This handout follows a small designed protein, a minibinder of 63 residues, as mutations are tried against a dehydrogenase from Micrococcus; the target chain may be one domain of the whole enzyme. Nothing here was measured in a laboratory: every structure and every outcome is computed.

Target sequence: MRGPFSRLRQRRTDERELGTGLWRRGHDRFARALDRYWQVLLDERTPGSLSDAEHNGLVHAGNELTDRLAVVRDLAVRLHAAHPGDDDQHIPPTTAAVHRELSRAAHELAATAQAVAMARRSHGGTAAVGRHAERTLRHVDRAVELAAGL

Starting binder sequence: RYRYHRVLRVPADDLDDFLHDHHHHDHDHDLYRDRDGNLYDMIPRGVRMVDGRRVYYFQLIRI

The predicted pose of the binder on its target:
Amino acid sequence: MRGPFSRLRQRRTDERELGTGLWRRGHDRFARALDRYWQVLLDERTPGSLSDAEHNGLVHAGNELTDRLAVVRDLAVRLHAAHPGDDDQHIPPTTAAVHRELSRAAHELAATAQAVAMARRSHGGTAAVGRHAERTLRHVDRAVELAAGL
Amino acid sequence: RYRYHRVLRVPADDLDDFLHDHHHHDHDHDLYRDRDGNLYDMIPRGVRMVDGRRVYYFQLIRI
Repeated sequence: MRGPFSRLRQRRTDERELGTGLWRRGHDRFARALDRYWQVLLDERTPGSLSDAEHNGLVHAGNELTDRLAVVRDLAVRLHAAHPGDDDQHIPPTTAAVHRELSRAAHELAATAQAVAMARRSHGGTAAVGRHAERTLRHVDRAVELAAGL
Repeated sequence: RYRYHRVLRVPADDLDDFLHDHHHHDHDHDLYRDRDGNLYDMIPRGVRMVDGRRVYYFQLIRI
């Protein structure tokens, strides 16, 4: 049996590995923004203005961003285990910079998805999508660098 | 875990071999199996022309 029971099992695994606080919320923000990116890019109900070359480039970028979700998850799992954070717990100052970079990454990914929506409607082209995607990747990579110092 | 996995880009010349090697139809689900045996829902996402070739896109979703 798949479908509804699979989704419930995934939520239980996420709670065990990420908790229900700061690291869970940070992971989930990034994951939701990535899902939004794919939903907007792959929406076939109305053909957008993207050329086939532009579409292919944005699929490539999406795959790079998906690779970063795995990185974000691994980092959040590790930091939850070492520095649990929720409304009732303190975040050590040494981990606050990591969390800030993950928040910035999720924000930039949401901006990337919005830029795709605008580019599909012929607002601004795909250059802005590339810039937001690059910033997203850099923030995740920065979070990894900072976490390595812990 | 996360819902969306990557999107595969399959040139038309490779489509039959790709489906033979990776595609499974199980009840009403089209599944993709990778080299490690992991299974994903496989959702077709259209075909486009890239560098003069038709390229099929398949979105993989974690089960």

In the starting model, the binder lies against a mostly helical surface of the target. Its first strand and the loop before it supply many of the contacts: Tyr4 reaches target Asp35 and Trp38, Arg6 pairs with the opposite charge of target Asp67, Val7 sits against target Trp38 and Val59, and Arg9 meets target Asn56, Val59 and His60. Strand 4 adds Arg48, which pairs with target Asp52, and Val50, which rests on target Asn56. Strand 5 adds Tyr57, over target His55 and Val59, and Gln59, against target Leu42. At the chain's end, Ile63 touches target Arg2.

Each variant below is compared with the reference, meaning the best design so far.

## Variant 1: positions 5 and 57

What happens when strand 1 and strand 5 each change one residue, as p.His5Gln/p.Tyr57Phe?

Prediction: the pair is predicted to be advantageous, and it becomes the reference. His5 makes only slight contact with target Trp38 and Thr66. Gln5 hydrogen-bonds to target Asp35 and packs against Trp38, while its backbone bonds to Thr66. Phe57 keeps the packing on target His55 and Val59 but gives up Tyr57's hydrogen bond to Asn56. Gln5's polar side chain probably suits acidic Asp35, though the two mutations are not separated.

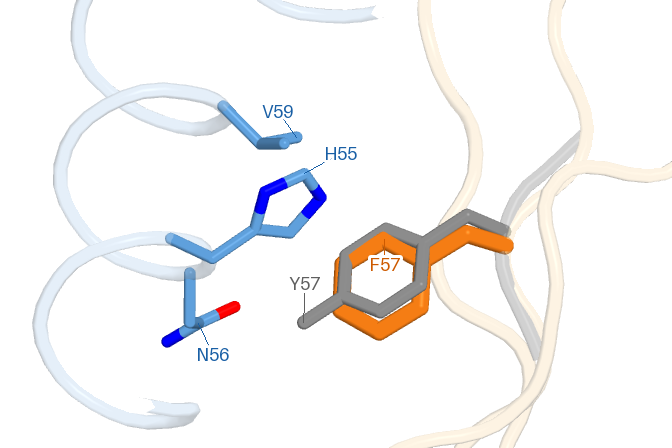
p.Tyr57Phe near target His55, Asn56 and Val59, with the old side chain gray, the new one orange and the target's residues blue. Here and below, any dashes link polar atoms that lie close in one sampled model; only those that persist from model to model count as bonds in the text.

## Variant 2: positions 7 and 49

Can strand 1 and strand 4 take smaller side chains, as p.Val7Ala/p.Met49Ser?

Prediction: this variant is expected to be a much weaker binder, so the reference stands. Val7 packs on target Trp38 and Val59, and its backbone bonds to Asn63; Ala7 holds no lasting contact. Met49's backbone bond to target Asp52 fades to a slight touch at Ser49. The whole binder also settles in a different pose. Ala's smaller nonpolar surface may be part of the reason, but the pair leaves the shares unknown.

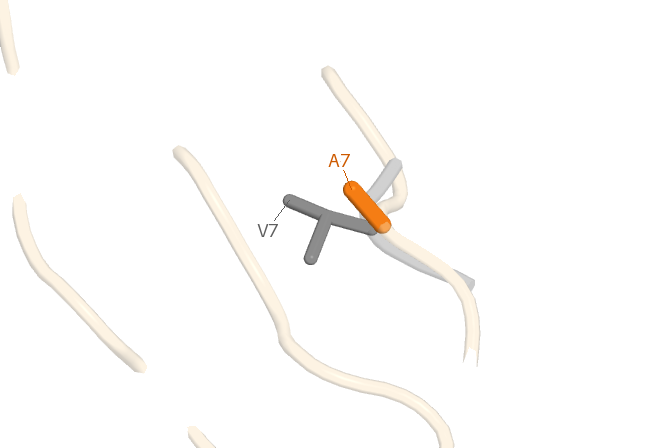
p.Val7Ala, with the old binder laid onto the new pose and no target residue close enough to be drawn.

## Variant 3: positions 9 and 48

Does the binder need two of its arginines, on strands 1 and 4, or will p.Arg9Leu/p.Arg48Leu do as well?

Prediction: the double mutation is predicted to be tolerated, with little change either way, and it is not carried forward. In the reference, Arg9 hydrogen-bonds to target Asn56 and packs on Val59 and His60, while Arg48 packs on Asp52 and His55 and forms a salt bridge with Asp52. Leu9 has no lasting contact, and Leu48 rests on Asn56 and Val59 instead. The binder has shifted its pose, so nonpolar packing may be making up for lost charge pairing.

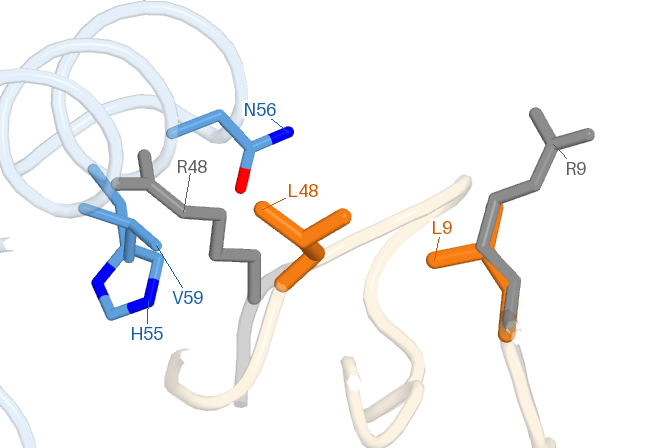
p.Arg48Leu and p.Arg9Leu near target His55, Asn56 and Val59, with the old binder laid onto the new pose.

## Variant 4: positions 57 and 59

What if strand 5 swaps its aromatic residue for a polar one and its polar residue for a nonpolar one, as p.Phe57Asn/p.Gln59Leu?

Prediction: the predicted effect is strongly negative, and the reference is unchanged. Phe57 covers target His55 and Val59, and Gln59 packs on Leu42. With both replaced, the model can no longer place the binder dependably, so no new contacts can be read. Asn57 is small and polar, likely a poor substitute for Phe over Val59. Leu59 may matter too.

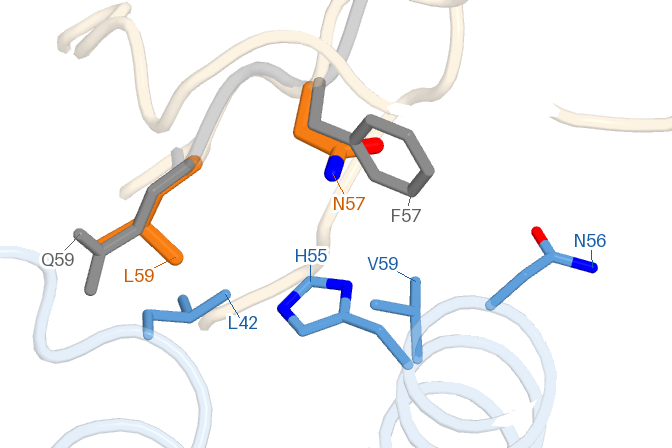
p.Phe57Asn and p.Gln59Leu near target Leu42, His55, Asn56 and Val59.

## Variant 5: positions 29 and 59

How does the binder respond to a new aromatic residue on strand 3 and a new charge on strand 5, as p.His29Tyr/p.Gln59Arg?

Prediction: this variant underperforms the reference in silico by a wide margin and is dropped. His29 hydrogen-bonds to target Arg2 and packs on it; Gln59 packs on target Leu42. Neither replacement can be assigned a trustworthy position. Arg59 would bring a charge to nonpolar Leu42, a plausible handicap, but p.His29Tyr could be equally to blame.

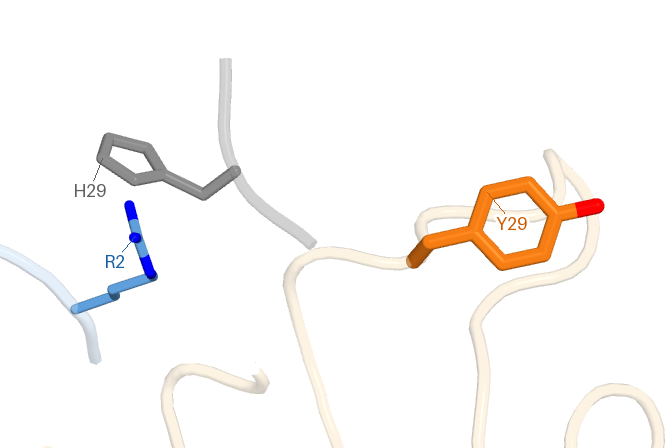
p.His29Tyr near target Arg2, with the variant laid onto the earlier design's pose.

## Variant 6: positions 7 and 45

Is there room for a slightly larger residue on strand 1, alongside a reversed charge on strand 4, as p.Val7Ile/p.Arg45Glu?

Prediction: the combination is predicted to be severely damaging, and the reference holds. Val7 packs on target Trp38 and Val59 with a backbone bond to Asn63, and Arg45 forms a salt bridge with target Glu44. The modelled docking becomes unreliable. Glu45 would set negative charge against negative charge at Glu44, which probably hurts. Whether Ile7 contributes cannot be told from this pair.

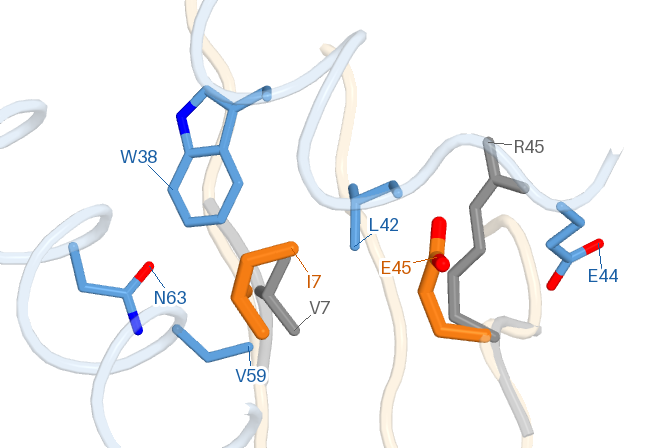
p.Val7Ile and p.Arg45Glu near target Trp38, Leu42, Glu44, Val59 and Asn63, with the variant laid onto the earlier design's pose.

## Variant 7: positions 6 and 7

Could neighboring residues on strand 1 both become larger nonpolar contacts, as p.Arg6Leu/p.Val7Phe?

Prediction: far from it; the variant is expected to be a much weaker binder and is set aside. Arg6 pairs with target Asp67, and Val7 packs on Trp38 and Val59. After the change, no dependable arrangement of the two chains emerges. Leu6 has no charge to offer Asp67, a likely cost. Phe7 is much bulkier than Val, but its own effect stays hidden.

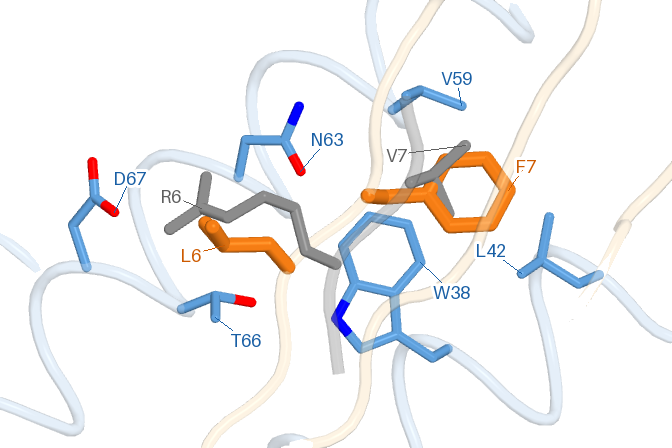
p.Val7Phe and p.Arg6Leu near target Trp38, Leu42, Val59, Asn63, Thr66 and Asp67.

## Variant 8: positions 48 and 50

What do two changes on strand 4 do together, as p.Arg48Met/p.Val50His?

Prediction: they are predicted to be highly damaging, leaving the reference in place. Arg48 packs on target Asp52 and His55 and pairs with Asp52's charge; Val50 packs on Asn56. The variant's placement is too uncertain to show what replaces them. Met48 cannot form the salt bridge, but Leu48 in variant 3 could not either and cost little. That loss alone is therefore a doubtful explanation, and His50 remains a suspect.

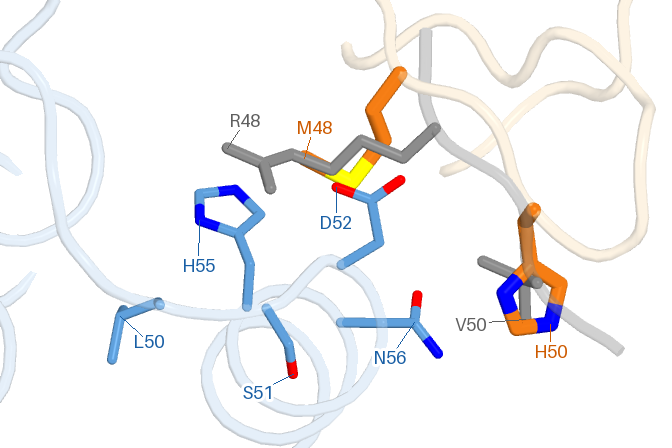
p.Arg48Met and p.Val50His near target Leu50, Ser51, Asp52, His55 and Asn56.

## Variant 9: positions 5 and 57

Does a tyrosine at each of these strand positions, p.Gln5Tyr/p.Phe57Tyr, offer more to the target?

Prediction: the predicted effect is negative, and large, so neither mutation is kept. Tyr57, the starting residue, still packs on target His55 and Val59 and regains the hydrogen bond to Asn56. Arg9 gains a hydrogen bond to His60. Tyr5, however, only grazes Thr66, losing Gln5's contacts with Asp35 and Trp38, and Tyr2 no longer packs on Asp28. The lost polar contact with Asp35 is a plausible cause, though both positions changed.

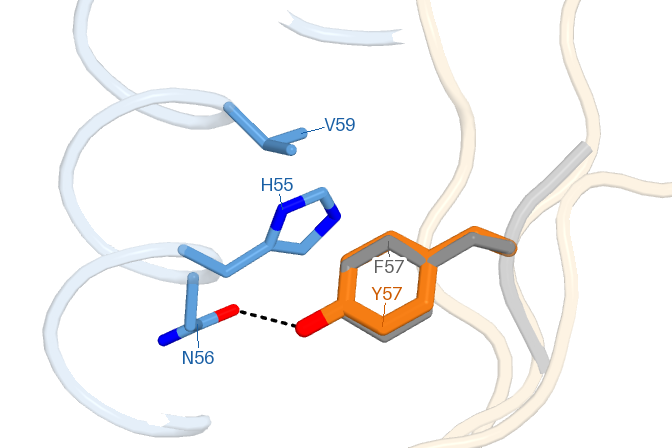
p.Phe57Tyr near target His55, Asn56 and Val59.

## Variant 10: positions 3 and 9

Can two arginines, one in the leading loop and one on strand 1, give way to neutral polar residues, as p.Arg3Gln/p.Arg9Asn?

Prediction: this variant underperforms in silico, and the reference remains. Arg3 sits near the like charge of target Arg7; Gln3 removes that clash and makes a backbone hydrogen bond to target Asp35. Asn9 keeps the hydrogen bond to Asn56 but loses the packing on Val59 and His60. Tyr2 also lets go of Asp28. With gains and losses mixed, the contacts do not settle which change does the harm.

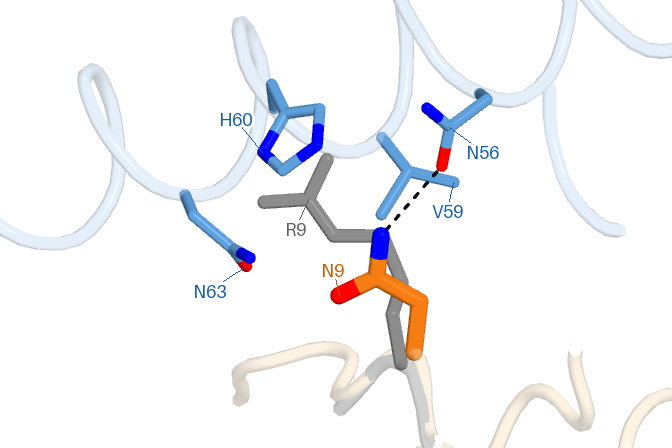
p.Arg9Asn near target Asn56, Val59, His60 and Asn63.

## Variant 11: positions 3 and 6

What if the loop mutation is paired with a different loss of charge on strand 1, as p.Arg3Gln/p.Arg6Gln?

Prediction: the pair is expected to be a weaker binder and is not adopted. Gln3 finds no lasting contact this time. Arg6's salt bridge with target Asp67 disappears, and Gln6 makes only a passing contact with Asn63. Tyr2 again loses Asp28. A neutral Gln cannot replace the charge attraction to Asp67, which probably counts against it, though Gln3 may share the blame.

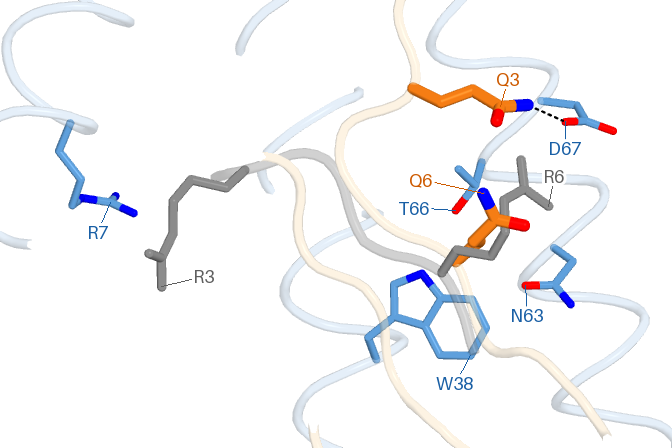
p.Arg6Gln and p.Arg3Gln near target Arg7, Trp38, Asn63, Thr66 and Asp67.

## Variant 12: positions 9 and 31

What follows from placing a proline on strand 1 and an aromatic residue on strand 3, as p.Arg9Pro/p.Leu31Tyr?

Prediction: the variant outperforms the reference in silico and replaces it. This is not obvious from the mutated positions: Pro9 keeps only light contact with target Asn56 and His60, and Tyr31 loses Leu31's packing on Arg2. The gains lie elsewhere. Arg3 forms a salt bridge with Asp35, Arg6 packs on Thr66, and binder Asp41 packs on Arg2, while Ile63 loses its packing there. The new charge pairing at Asp35 may help.

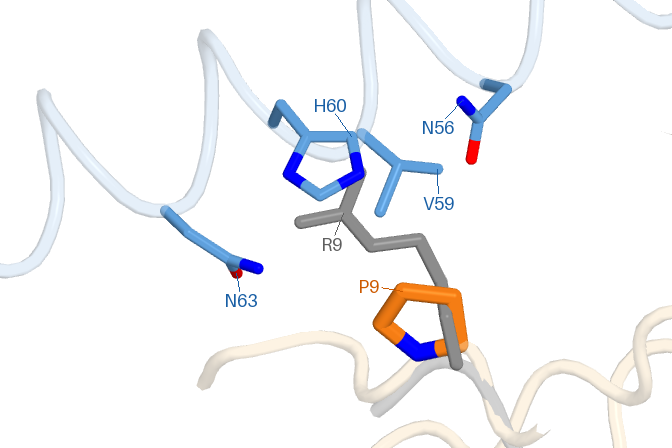
p.Arg9Pro near target Asn56, Val59, His60 and Asn63.

## Variant 13: positions 5 and 21

Would a positive charge on strand 1, with a histidine on the helix, improve matters, as p.Gln5Arg/p.Asp21His?

Prediction: the change is predicted to be strongly damaging, so the reference is retained. Gln5 bonds to target Asp35, packs on Trp38 and has a backbone bond to Thr66; Asp21 has no lasting target contact. The binder's modelled position becomes untrustworthy. Positive Arg5 might have been expected to suit negative Asp35, so the contacts leave this result unexplained.

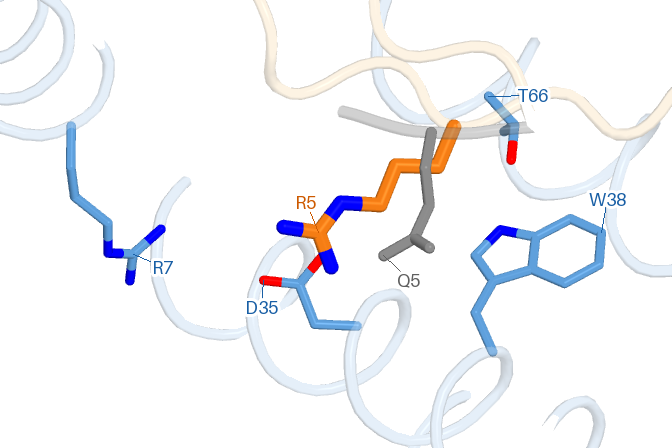
p.Gln5Arg near target Arg7, Asp35, Trp38 and Thr66.

## Variant 14: positions 41 and 50

How does strand 4 fare with a reversed charge and a slightly larger nonpolar residue, as p.Asp41Arg/p.Val50Ile?

Prediction: the predicted effect is positive, and both mutations carry forward in a new reference. Asp41 gives up its packing and salt bridge with target Arg2, and Arg41 makes no lasting contact. Ile50 packs on Asp52 as well as Asn56. Tyr2 gains a hydrogen bond to Asp14, and Arg3 a backbone bond to Asp35. Ile50's extra bulk probably helps it reach more of the surface, but its share is not isolated.

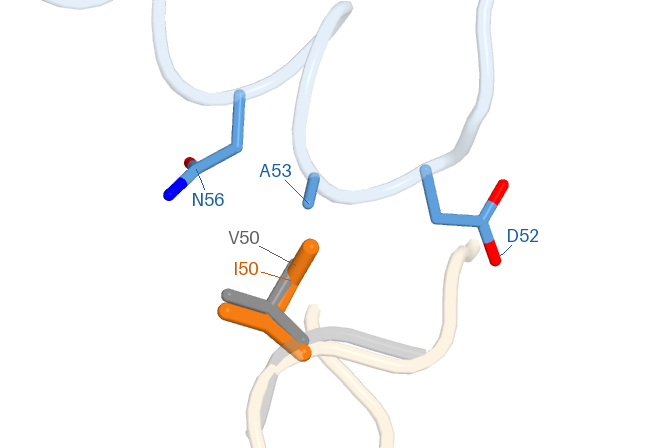
p.Val50Ile near target Asp52, Ala53 and Asn56.

## Variant 15: positions 43 and 63

Can strand 4 take another arginine while the chain's last residue shrinks, as p.Ile43Arg/p.Ile63Ala?

Prediction: this variant is expected to be a weaker binder, and the reference stays. Position 43 has no lasting target contact before or after. Ile63 packs on target Arg2; Ala63 only skims Ser6 and Arg7. Arg6 exchanges Thr66 for Asn63, and binder Arg62 comes near the like charge of target Arg2. Ala's smaller side chain likely offers less to pack with, though Arg43 is not cleared.

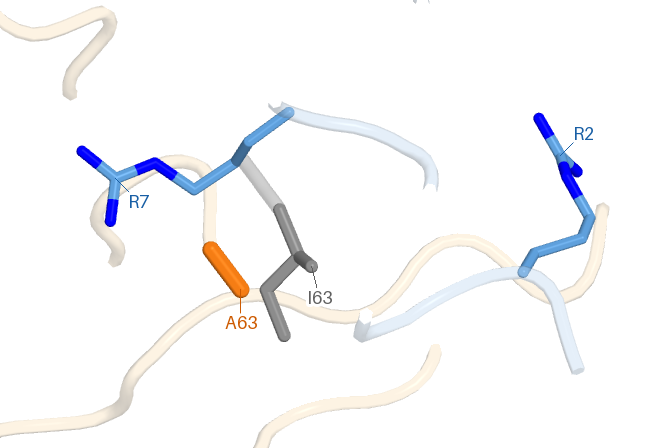
p.Ile63Ala near target Arg2 and Arg7.

## Variant 16: positions 1 and 24

Do the first residue and a strand 2 histidine matter, if changed as p.Arg1Met/p.His24Phe?

Prediction: the two mutations are predicted to be tolerated, with no clear gain or loss, and the reference is kept. Arg1 lies near the like charge of target Arg32. Met1 removes that charge but touches Arg7 and Asp35 only lightly. Position 24 has no lasting contact with either residue. This small change at the interface is consistent with the neutral result.

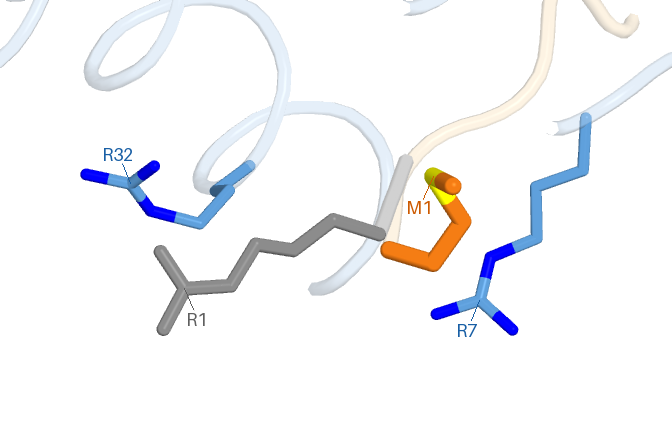
p.Arg1Met near target Arg7 and Arg32.

## Variant 17: positions 46 and 59

Is there a place for a large aromatic residue on strand 5, with a side chain added on strand 4, as p.Gly46Asn/p.Gln59Trp?

Prediction: the variant falls far below the reference in silico and is discarded. Gly46 has no lasting target contact, while Gln59 packs on target Leu42. No dependable placement survives the pair, so it is unclear what Trp59 or Asn46 would touch. The contacts cannot say which mutation is responsible.

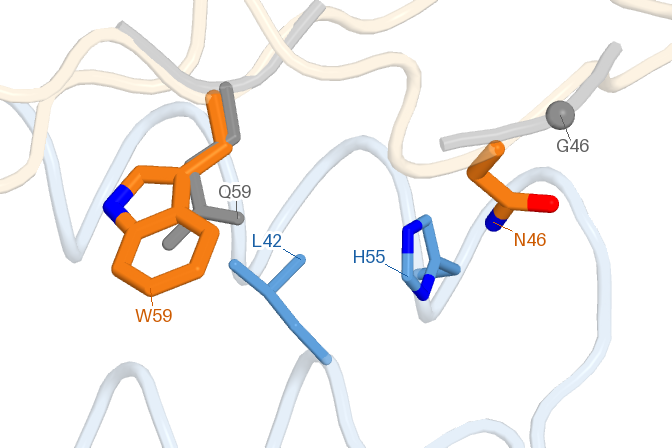
p.Gln59Trp and p.Gly46Asn near target Leu42 and His55, with the variant laid onto the earlier design's pose.

## Variant 18: positions 50 and 57

What happens when strand 4 loses a side chain and strand 5 regains a hydroxyl, as p.Ile50Gly/p.Phe57Tyr?

Prediction: the pair is predicted to be very damaging, and the reference is unchanged. Ile50 packs on target Asp52 and Asn56; Gly50 leaves only a faint contact with Asn56. Tyr57 hydrogen-bonds to Asn56 and keeps Val59, but loses the packing on His55. Gly has no side chain with which to replace Ile's packing, a likely part of the loss.

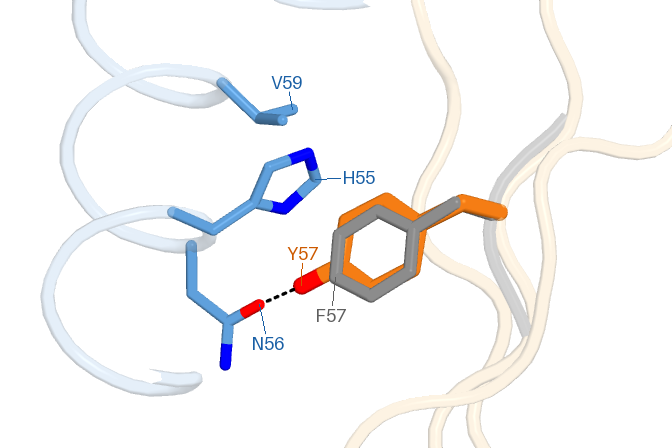
p.Phe57Tyr near target His55, Asn56 and Val59.

## The best design, and what this target wants

The best design overall is the reference set by variant 14. It carries p.His5Gln/p.Arg9Pro/p.Leu31Tyr/p.Asp41Arg/p.Val50Ile/p.Tyr57Phe and is predicted to be a far stronger binder than the starting design.

Final binder sequence: RYRYQRVLPVPADDLDDFLHDHHHHDHDHDYYRDRDGNLYRMIPRGVRMIDGRRVYFFQLIRI

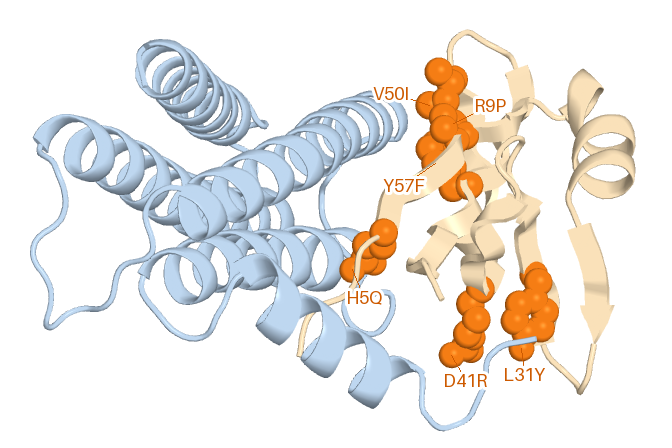
The whole final complex, with the target pale blue, the binder pale orange, and the side chains that differ from the start as orange spheres.

The predictions favor a strand 1 that combines polar, charged and compact nonpolar residues. Position 5 does best with Gln, facing target Asp35 and Trp38; the pairs bringing Tyr or Arg there fare much worse. Position 6 favors Arg, opposite Asp67, over neutral Leu or Gln. Position 7 favors Val, against Trp38, Leu42 and Val59; Ala, Ile and Phe all appear in heavily penalized pairs. Position 9 is more permissive: Pro belongs to a winning pair and Leu to a neutral one, though Asn belongs to a losing one.

On strand 4, position 50 wants a branched nonpolar side chain, with Ile favored and His or Gly best avoided. Arg48 pairs with Asp52 in the final model, but its necessity is uncertain, since Leu is tolerated in a shifted pose while Met sits in a failing pair. Arg45 suits Glu44, and a negative charge there is a poor prospect.

On strand 5, Phe57 covers His55, Asn56 and Val59; Asn looks unsuitable, and Tyr returns only in losing pairs. Gln59 is best left beside Leu42, since Leu, Arg and Trp all come with large predicted losses. At the edge, Ile63 is a sensible residue to keep against Arg2.

Most mutations came in pairs, so these are preferences rather than proven rules, and whether any of these designs truly binds is unknown.